# A minibinder against a DUF2493 domain-containing protein

The starting design is a 74-residue minibinder that lays one strand and two helices against its target, a DUF2493 domain-containing protein from Hyphomicrobiales. All structures and binding outcomes described here are predicted, not measured.

Target sequence: MCGGRDYRDEARVSRVLDQLVMAMAESGEHLSCIIHGDAPGADTLANNWAKRRGIPIEKFPANWKRYGRGAGPRRNARMIAEGLPELAIAFPGGRGTADMVSKCHDAWVSVTEVPR

Starting design: RLDRSFRTDGSARVLIAEIPARSERQRQRVRARSDERVRTAPALFGPGDLERYLRIGEVRRRFQAAVDADAAAQ

Here is the predicted structure of the unmutated complex.
């Protein structure tokens, strides 16, 4: 019973990621890794998609116990510095922040924002 | 100084984020900033890194158009 609450969210995330794969293929690129923060919501749904497709995954969980409110920004910095992404996808969600988008821009990582 | 090199082998790593929903005006500002980065990139990258950065930028533009069109159809 615990776990996913709305299959529409999973279908949407899956559709968006399939569109990513198609756009990459059209440009001679292929998806080699999904990097996410291991949070509920978009991270979990993208993780499930990557597992189904056999796409490598790198997880960056936040240490809320140690850093409290600072755990998110610290984890976001590590995702860029250690994950080395070429592109980011920002899904709409209730708990997200603009911090990751700002960090991506500063690090020359292009961002696609998914509309509601 | 480049703290990271862009790969030239067509292999891309993609970061997943979640943000508060934005208005179309807000999203257009993010796209405009990304486009500005593409225009200024030649001053900052070597030839192989620039080529890859521009190719990733094209992926982003095609992908954004596709997700925008899909959202409009919903």
């Amino acid at each position: 019973m615990c776990g996913g609450r709305d299959y529409r969210d999973e279908a949407r995330v899956s559709r968006v990621l399939d569109q990513l794969v198609m756009a990459m293929a059209e440009s001679g690129e292929h998806l080699s890794c999904i990097i996410h923060g291991d949070a509920p919501g978009a991270d979990t749904l993208a993780n499930n998609w990557a597992k189904r497709r056999g796409i490598p995954i790198e997880k960056f969980p936040a240490n809320w116990k140690r850093y409290g409110r600072g755990a998110g920004p610290r984890r976001n910095a590590r995702m860029i510095a250690e994950g080395l992404p070429e592109l980011a996808i920002a899904f709409p969600g209730g708990r997200g922040t603009a911090d990751m988008v700002s960090k991506c821009h500063d690090a020359w990582v292009s961002v696609t924002e998914v509309p509601r | 100084r480049l703290d990271r090199s862009f790969r030239t082998d067509g292999s891309a790593r993609v970061l997943i984020a979640e943000i508060p929903a934005r208005s179309e005006r807000q999203r257009q500002r993010v796209r405009a900033r990304s486009d500005e980065r593409v225009r200024t990139a030649p001053a900052l990258f070597g030839p192989g890194d620039l080529e890859r950065y521009l190719r990733i930028g094209e992926v982003r533009r095609r992908f954004q158009a596709a997700v925008d069109a899909d959202a409009a159809a919903q």

The binder's strand, Ser11 to Ile19, runs between two target strands, making backbone hydrogen bonds with Cys33 and Ile35 on one side and Leu87, Ile89 and Phe91 on the other. The first helix passes the target's His105, Trp108 and Glu113, and the second covers a largely hydrophobic surface around its Val16, Leu20 and Met24. Each mutant is made from and compared with the current lead, initially this design.

## Threonine in place of Gln64

Gln64, in the binder's second helix, touches target Thr112 and hydrogen-bonds to the backbone of Glu113. With threonine here, the modelled interaction is essentially unchanged. Threonine bonds to Thr112 instead, perhaps an even trade.

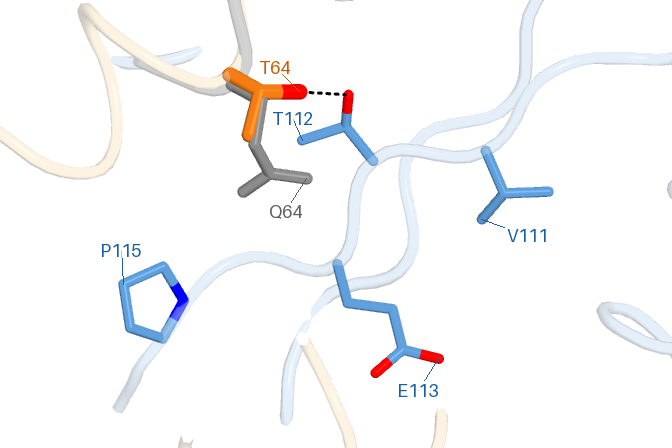
Threonine (orange) in place of Gln64 (gray), with target Thr112 and Glu113 in blue. Only one of the repeated predictions is pictured each time, with dashes for its possible hydrogen bonds; the discussion ignores those that don't recur across predictions.

## Valine in place of Arg13, serine in place of Glu58

Arg13, on the binder's strand, lies against target Cys33 and Ile35, bonds to Gly83 and Glu86, and forms a salt bridge with the target's Glu58. The binder's own Glu58, in the second helix, only grazes target Ser27. The modelled interaction gets far weaker. The binder shifts, bringing Val13 against target Ala90, Thr97 and Met100, while Ser58 makes no lasting contact. Arginine probably helps hold the strand in register, although its loss is not tested alone.

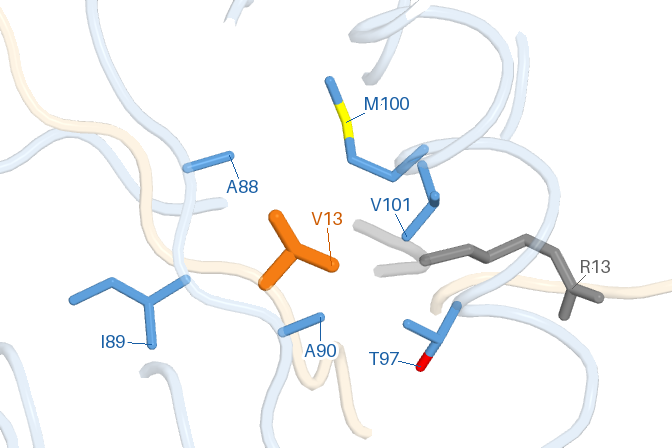
Valine in place of Arg13 near target Ala90, Thr97 and Met100, with the old binder overlaid on the new pose.

## Leucine in place of Gly10, glutamine in place of Arg62

Gly10, just before the binder's strand, hydrogen-bonds to target His30, and Arg62, in the second helix, to the backbone of target Glu26. This mutant is less likely to bind, by the model. Leucine keeps the bonds to His30, but glutamine scarcely reaches the target. The cost could lie in the lost bond or in a loop that needs glycine's flexibility.

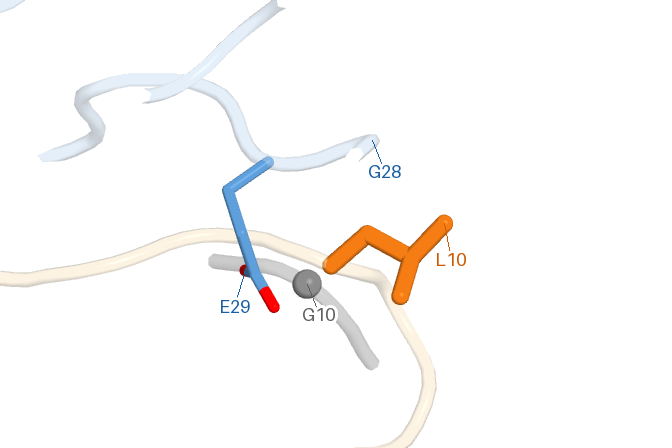
Leucine in place of Gly10, near target Gly28 and Glu29.

## Tyrosine in place of Pro20, glutamine in place of Asp70

Pro20, just after the binder's strand, rests on target Gly96 and Thr97, while Asp70, late in the second helix, pairs with target Arg15. Predicted binding holds level. Tyrosine lies against target Gly93 and Gly94, and glutamine against Gln19, possibly offsetting the contacts given up.

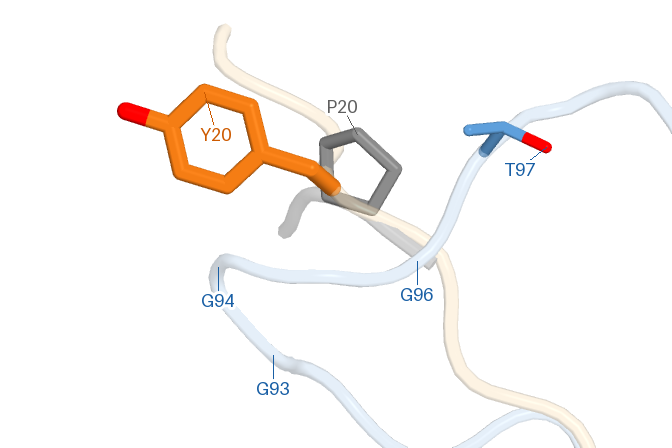
Tyrosine in place of Pro20, with target Gly93, Gly94, Gly96 and Thr97.

## Leucine in place of Phe63

Phe63 projects from the binder's second helix among target Val16, Gln19, Leu20, Ile89 and Thr112. With leucine, the modelled interaction gets stronger, and this mutant becomes the current lead. Leucine keeps all these neighbours except Val16, and binder Arg60 now reaches target Thr112. The smaller hydrophobic side chain may let the helix settle more comfortably.

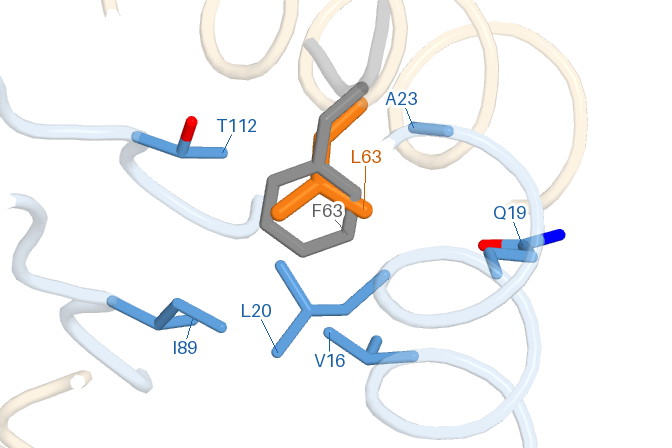
Leucine in place of Phe63, among target Gln19, Leu20, Ile89 and Thr112.

## Asparagine in place of Arg55, glycine in place of Asp70

Both second-helix residues form salt bridges in the current lead, Arg55 with target Glu29 and Asp70 with target Arg12 and Arg15. The model sees little difference. Asparagine hydrogen-bonds to target Ser27 and Glu29, while glycine has no stable partner, suggesting that these bridges are dispensable.

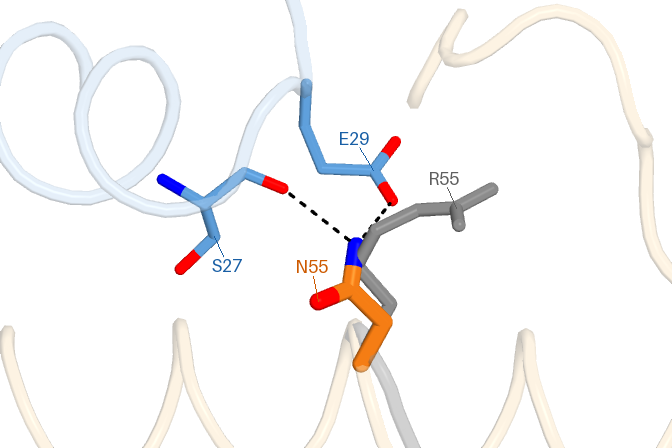
Asparagine in place of Arg55, beside target Ser27 and Glu29.

## Tyrosine in place of Arg37

Arg37, in the binder's first helix, bonds to the backbone of target His105, pairs with Asp106 and leans on Trp108. The substitution weakens the modelled interaction. Tyrosine retains the His105 bond and the Trp108 contact, but neither it nor binder Arg33 pairs with target Asp106. A flexible, positive side chain seems to suit this spot better.

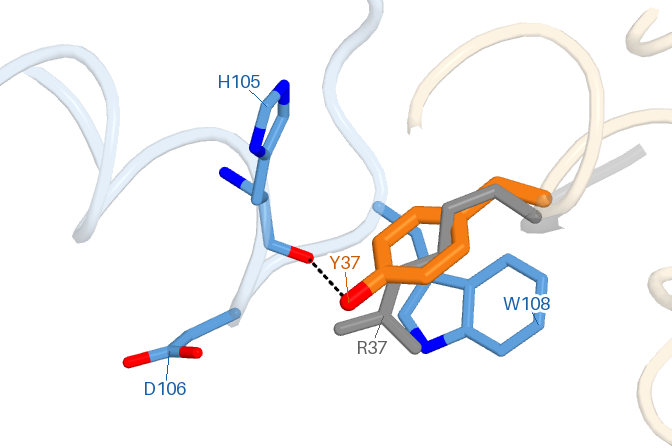
Tyrosine in place of Arg37, with target His105, Asp106 and Trp108.

## Methionine in place of Leu15, glutamate in place of Thr40

Leu15, on the binder's strand, sits among target Met79, Pro85, Ala88 and Met100. Thr40, in the first helix, brushes target Trp108. By the model, the mutant is more likely to bind, and both substitutions pass into the current lead. Methionine keeps leucine's contacts and extends to target Ile35 and Ile80, while glutamate stays peripheral. Better filling of the hydrophobic pocket is plausible, though neither substitution is tested alone.

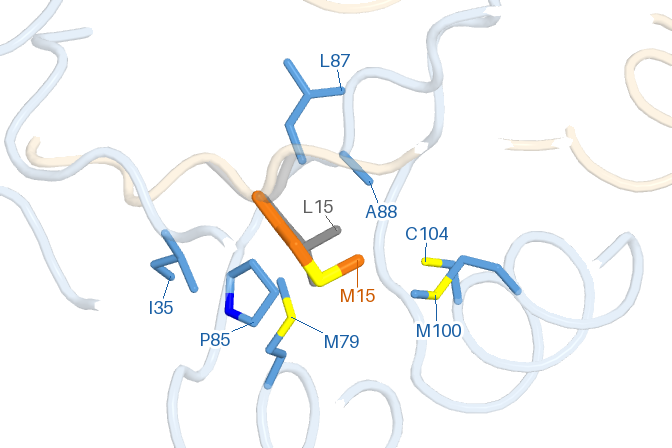
Methionine in place of Leu15, among target Ile35, Met79, Pro85, Ala88 and Met100.

## Proline in place of Leu2, leucine in place of Arg62

Leu2, in the binder's opening loop, touches target Trp108, and Arg62 now meets target Ala23, Glu26 and Ser27. The mutant is about as likely to bind, by the model. Proline preserves the Trp108 contact, and Leu62 keeps only Ala23, so arginine's salt bridge with Glu26 appears to add little.

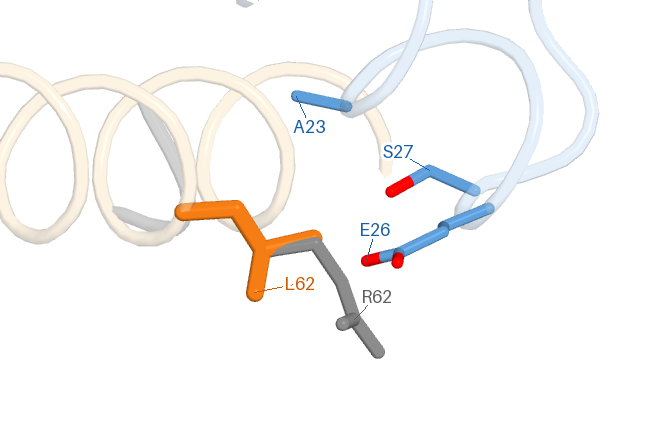
Leucine in place of Arg62, near target Ala23, Glu26 and Ser27.

## Valine in place of Ala17

Ala17, on the binder's strand, pairs its backbone with target Ile89 and Phe91 and touches Ala90 and Met100. Valine leaves the modelled interaction much as it was. Its contacts are the same, suggesting room for a branched side chain but no reward for it.

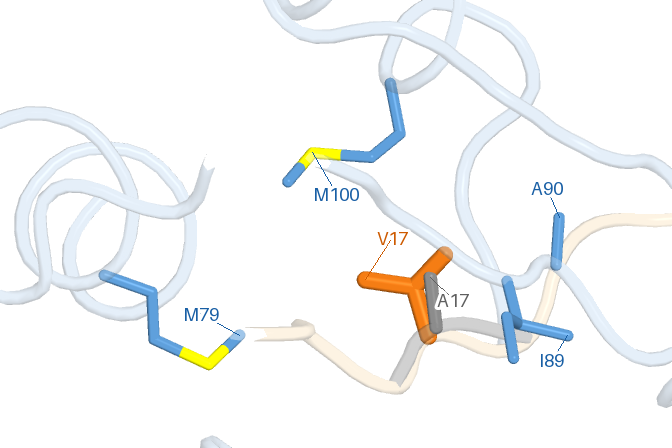
Valine in place of Ala17, beside target Ile89, Ala90 and Met100.

## Arginine in place of Val30

Val30, in the binder's first helix, lies against target Val101 and Glu113. With arginine, the modelled interaction gets weaker. A salt bridge to Glu113 forms, but binder Arg22 loses its bond to target Ala98, and binder Arg33 leaves target His105. Extra bulk and charge may disturb these neighbouring arginines.

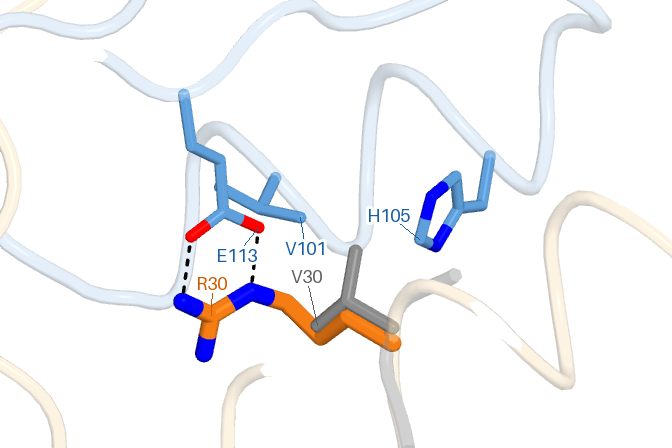
Arginine in place of Val30, with target Val101, His105 and Glu113.

## Phenylalanine in place of Arg37

In the current lead, Arg37 touches target His105 and Trp108 and bonds to the His105 backbone. Phenylalanine makes binding less likely, by the model. The ring keeps both neighbours but cannot supply the hydrogen bond. Since tyrosine keeps that bond and also falls behind, arginine's charge or flexibility is the likelier requirement.

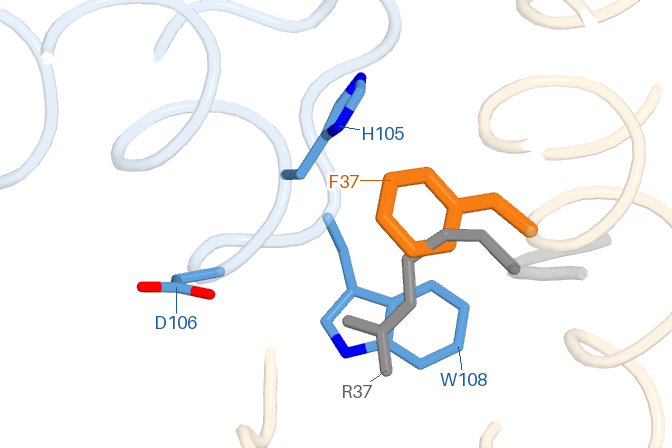
Phenylalanine in place of Arg37, with target His105, Asp106 and Trp108.

## Methionine in place of Phe45

Phe45, in the loop between the binder's helices, rests against target Trp108. Predicted binding stays about the same. Methionine covers the same residue, so a nonpolar contact seems sufficient, with or without a ring.

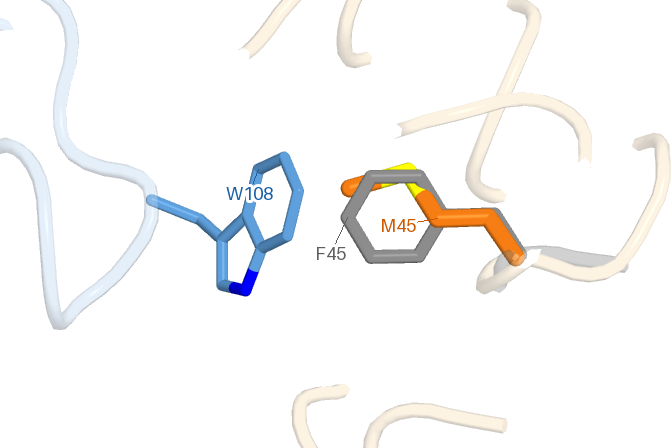
Methionine in place of Phe45, against target Trp108.

## Methionine in place of Tyr53, phenylalanine in place of Val67

Along the binder's second helix, Tyr53 touches target Trp108, and Val67 meets target Val16 and Pro115. Together the substitutions give a weaker modelled interaction. Methionine keeps Trp108 and phenylalanine adds target Thr112 and Val114, but binder Arg60 loses its backbone bond to Thr112. The ring may crowd the helix, though the loss of tyrosine could also be responsible.

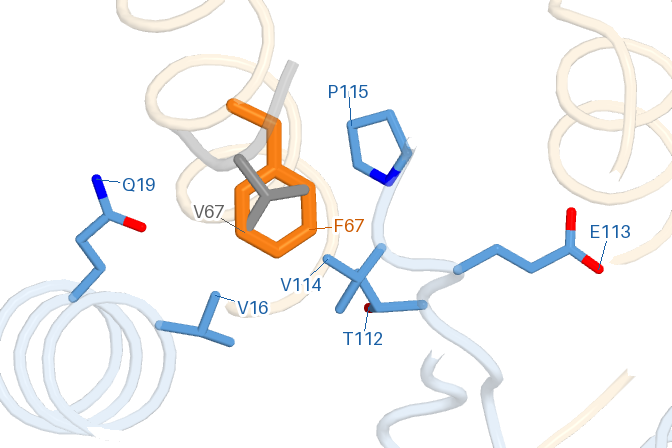
Phenylalanine in place of Val67, among target Val16, Thr112, Val114 and Pro115.

## Alanine in place of both Arg52 and Gly57

Arg52, in the binder's second helix, forms a salt bridge with target Glu29, and nearby Gly57 skims target Ser110. The modelled interaction gets stronger, and the current lead takes on both alanines. Ala52 has no lasting contact and Ala57 only skims Ser110, so their contacts do not explain the gain. Alanine may stabilize the helix, and a new salt bridge from binder Arg7 to target Glu86 may help.

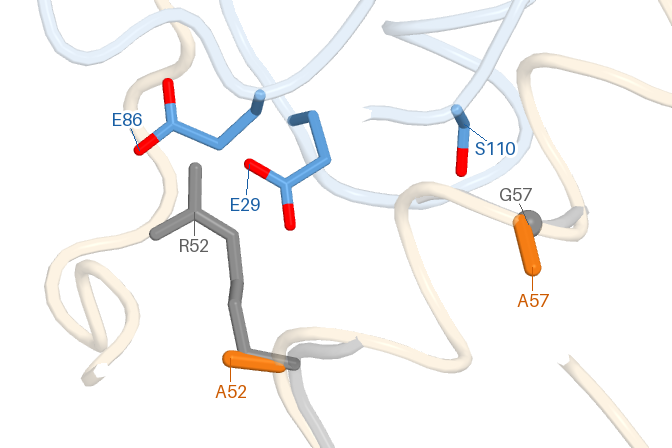
Alanines in place of Arg52 and Gly57, with target Glu29, Glu86 and Ser110.

## Lysine in place of Arg4

Arg4, in the binder's opening loop, bonds to the backbones of target Pro85 and Ala107 and pairs with Glu86. The model finds no clear change. Lysine gives up these links and lies on target Trp108, suggesting that the loop has more than one acceptable arrangement.

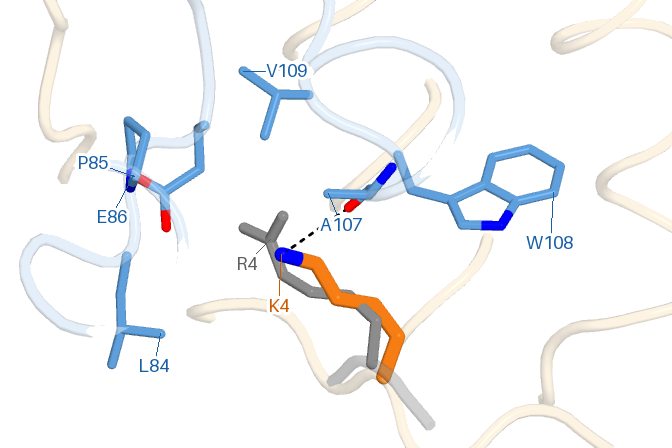
Lysine in place of Arg4, near target Pro85, Glu86, Ala107 and Trp108.

## Arginine in place of Glu24, leucine in place of Arg62

Glu24, in the binder's first helix, has no regular target partner, while Arg62 pairs with target Glu26. The modelled interaction is comparable to the current lead's. Arg24 also stays free, and leucine again settles on target Ala23, perhaps compensating for the salt bridge.

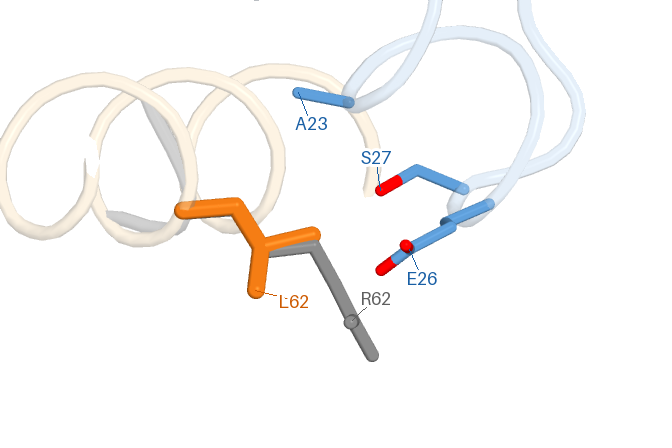
Leucine in place of Arg62, beside target Ala23, Glu26 and Ser27.

## Valine in place of both Leu2 and Arg62

Binder Leu2 rests on target Trp108, and binder Arg62 bridges to target Glu26. With valine at both positions, binding is about equally likely, by the model. Val2 keeps Trp108 and Val62 touches target Ala23, so modest nonpolar contacts appear adequate at both sites.

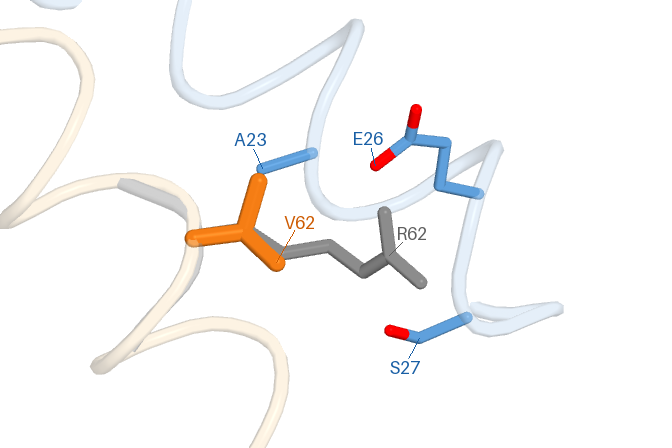
Valine in place of Arg62, near target Ala23, Glu26 and Ser27.

## Methionine in place of Ala12

Ala12, early in the binder's strand, hydrogen-bonds through its backbone to target His30 and Ser32. Predicted binding is little changed. Methionine keeps these bonds and reaches target Met24, Glu29, Glu86 and Leu87. Losses elsewhere, including the salt bridge from binder Arg4 to target Glu86, may cancel any benefit.

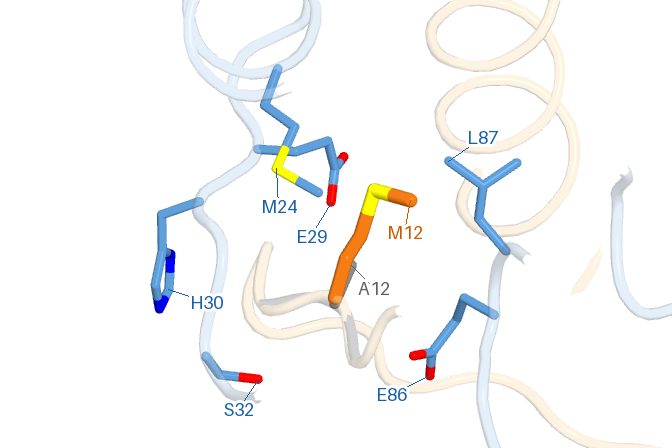
Methionine in place of Ala12, among target Met24, Glu29, Glu86 and Leu87.

## The resulting design

The best design carries leucine in place of Phe63, methionine in place of Leu15, glutamate in place of Thr40, and alanine in place of both Arg52 and Gly57. By the model, it is far more likely to bind than the start, and its interface is predicted with confidence.

Final design: RLDRSFRTDGSARVMIAEIPARSERQRQRVRARSDERVREAPALFGPGDLEAYLRIAEVRRRLQAAVDADAAAQ

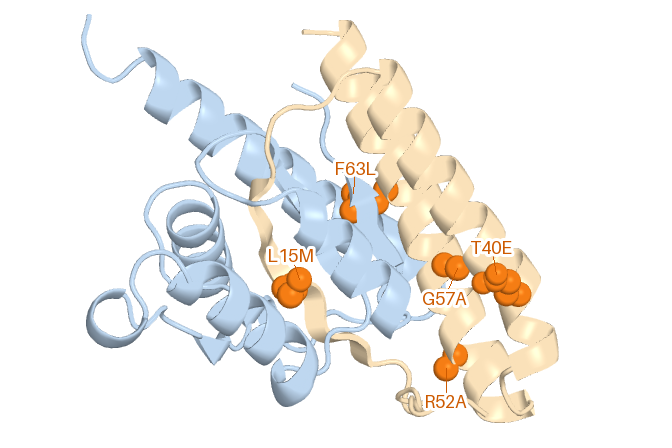
The whole final complex, with the target pale blue, the binder pale orange and the side chains that differ from the start as orange spheres.

## What this target wants from a binder

The predictions favor a strand that pairs with the target along both edges and presents hydrophobic side chains at binder positions 14, 15, 16 and 19. Methionine appears to suit position 15, and alanine or valine serves at 17. Arg13 is best kept, since the mutant lacking it shifts pose, and Gly10 deserves caution, though both were changed only in pairs.

On the binder's helices, the predictions favor moderately sized nonpolar side chains: leucine over phenylalanine at 63, valine over arginine at 30 and, less certainly, valine over phenylalanine at 67. Position 37, facing target His105 and Trp108, prefers arginine to either aromatic residue tried. Alanines at 52 and 57 are favored as a pair.

The salt bridges from binder positions 4, 55, 62 and 70 appear replaceable, and positions 2 and 45 accept other nonpolar residues against target Trp108. The thing to avoid is extra bulk where the helices already meet the target closely, because a side chain can add contacts there and still weaken the modelled interaction.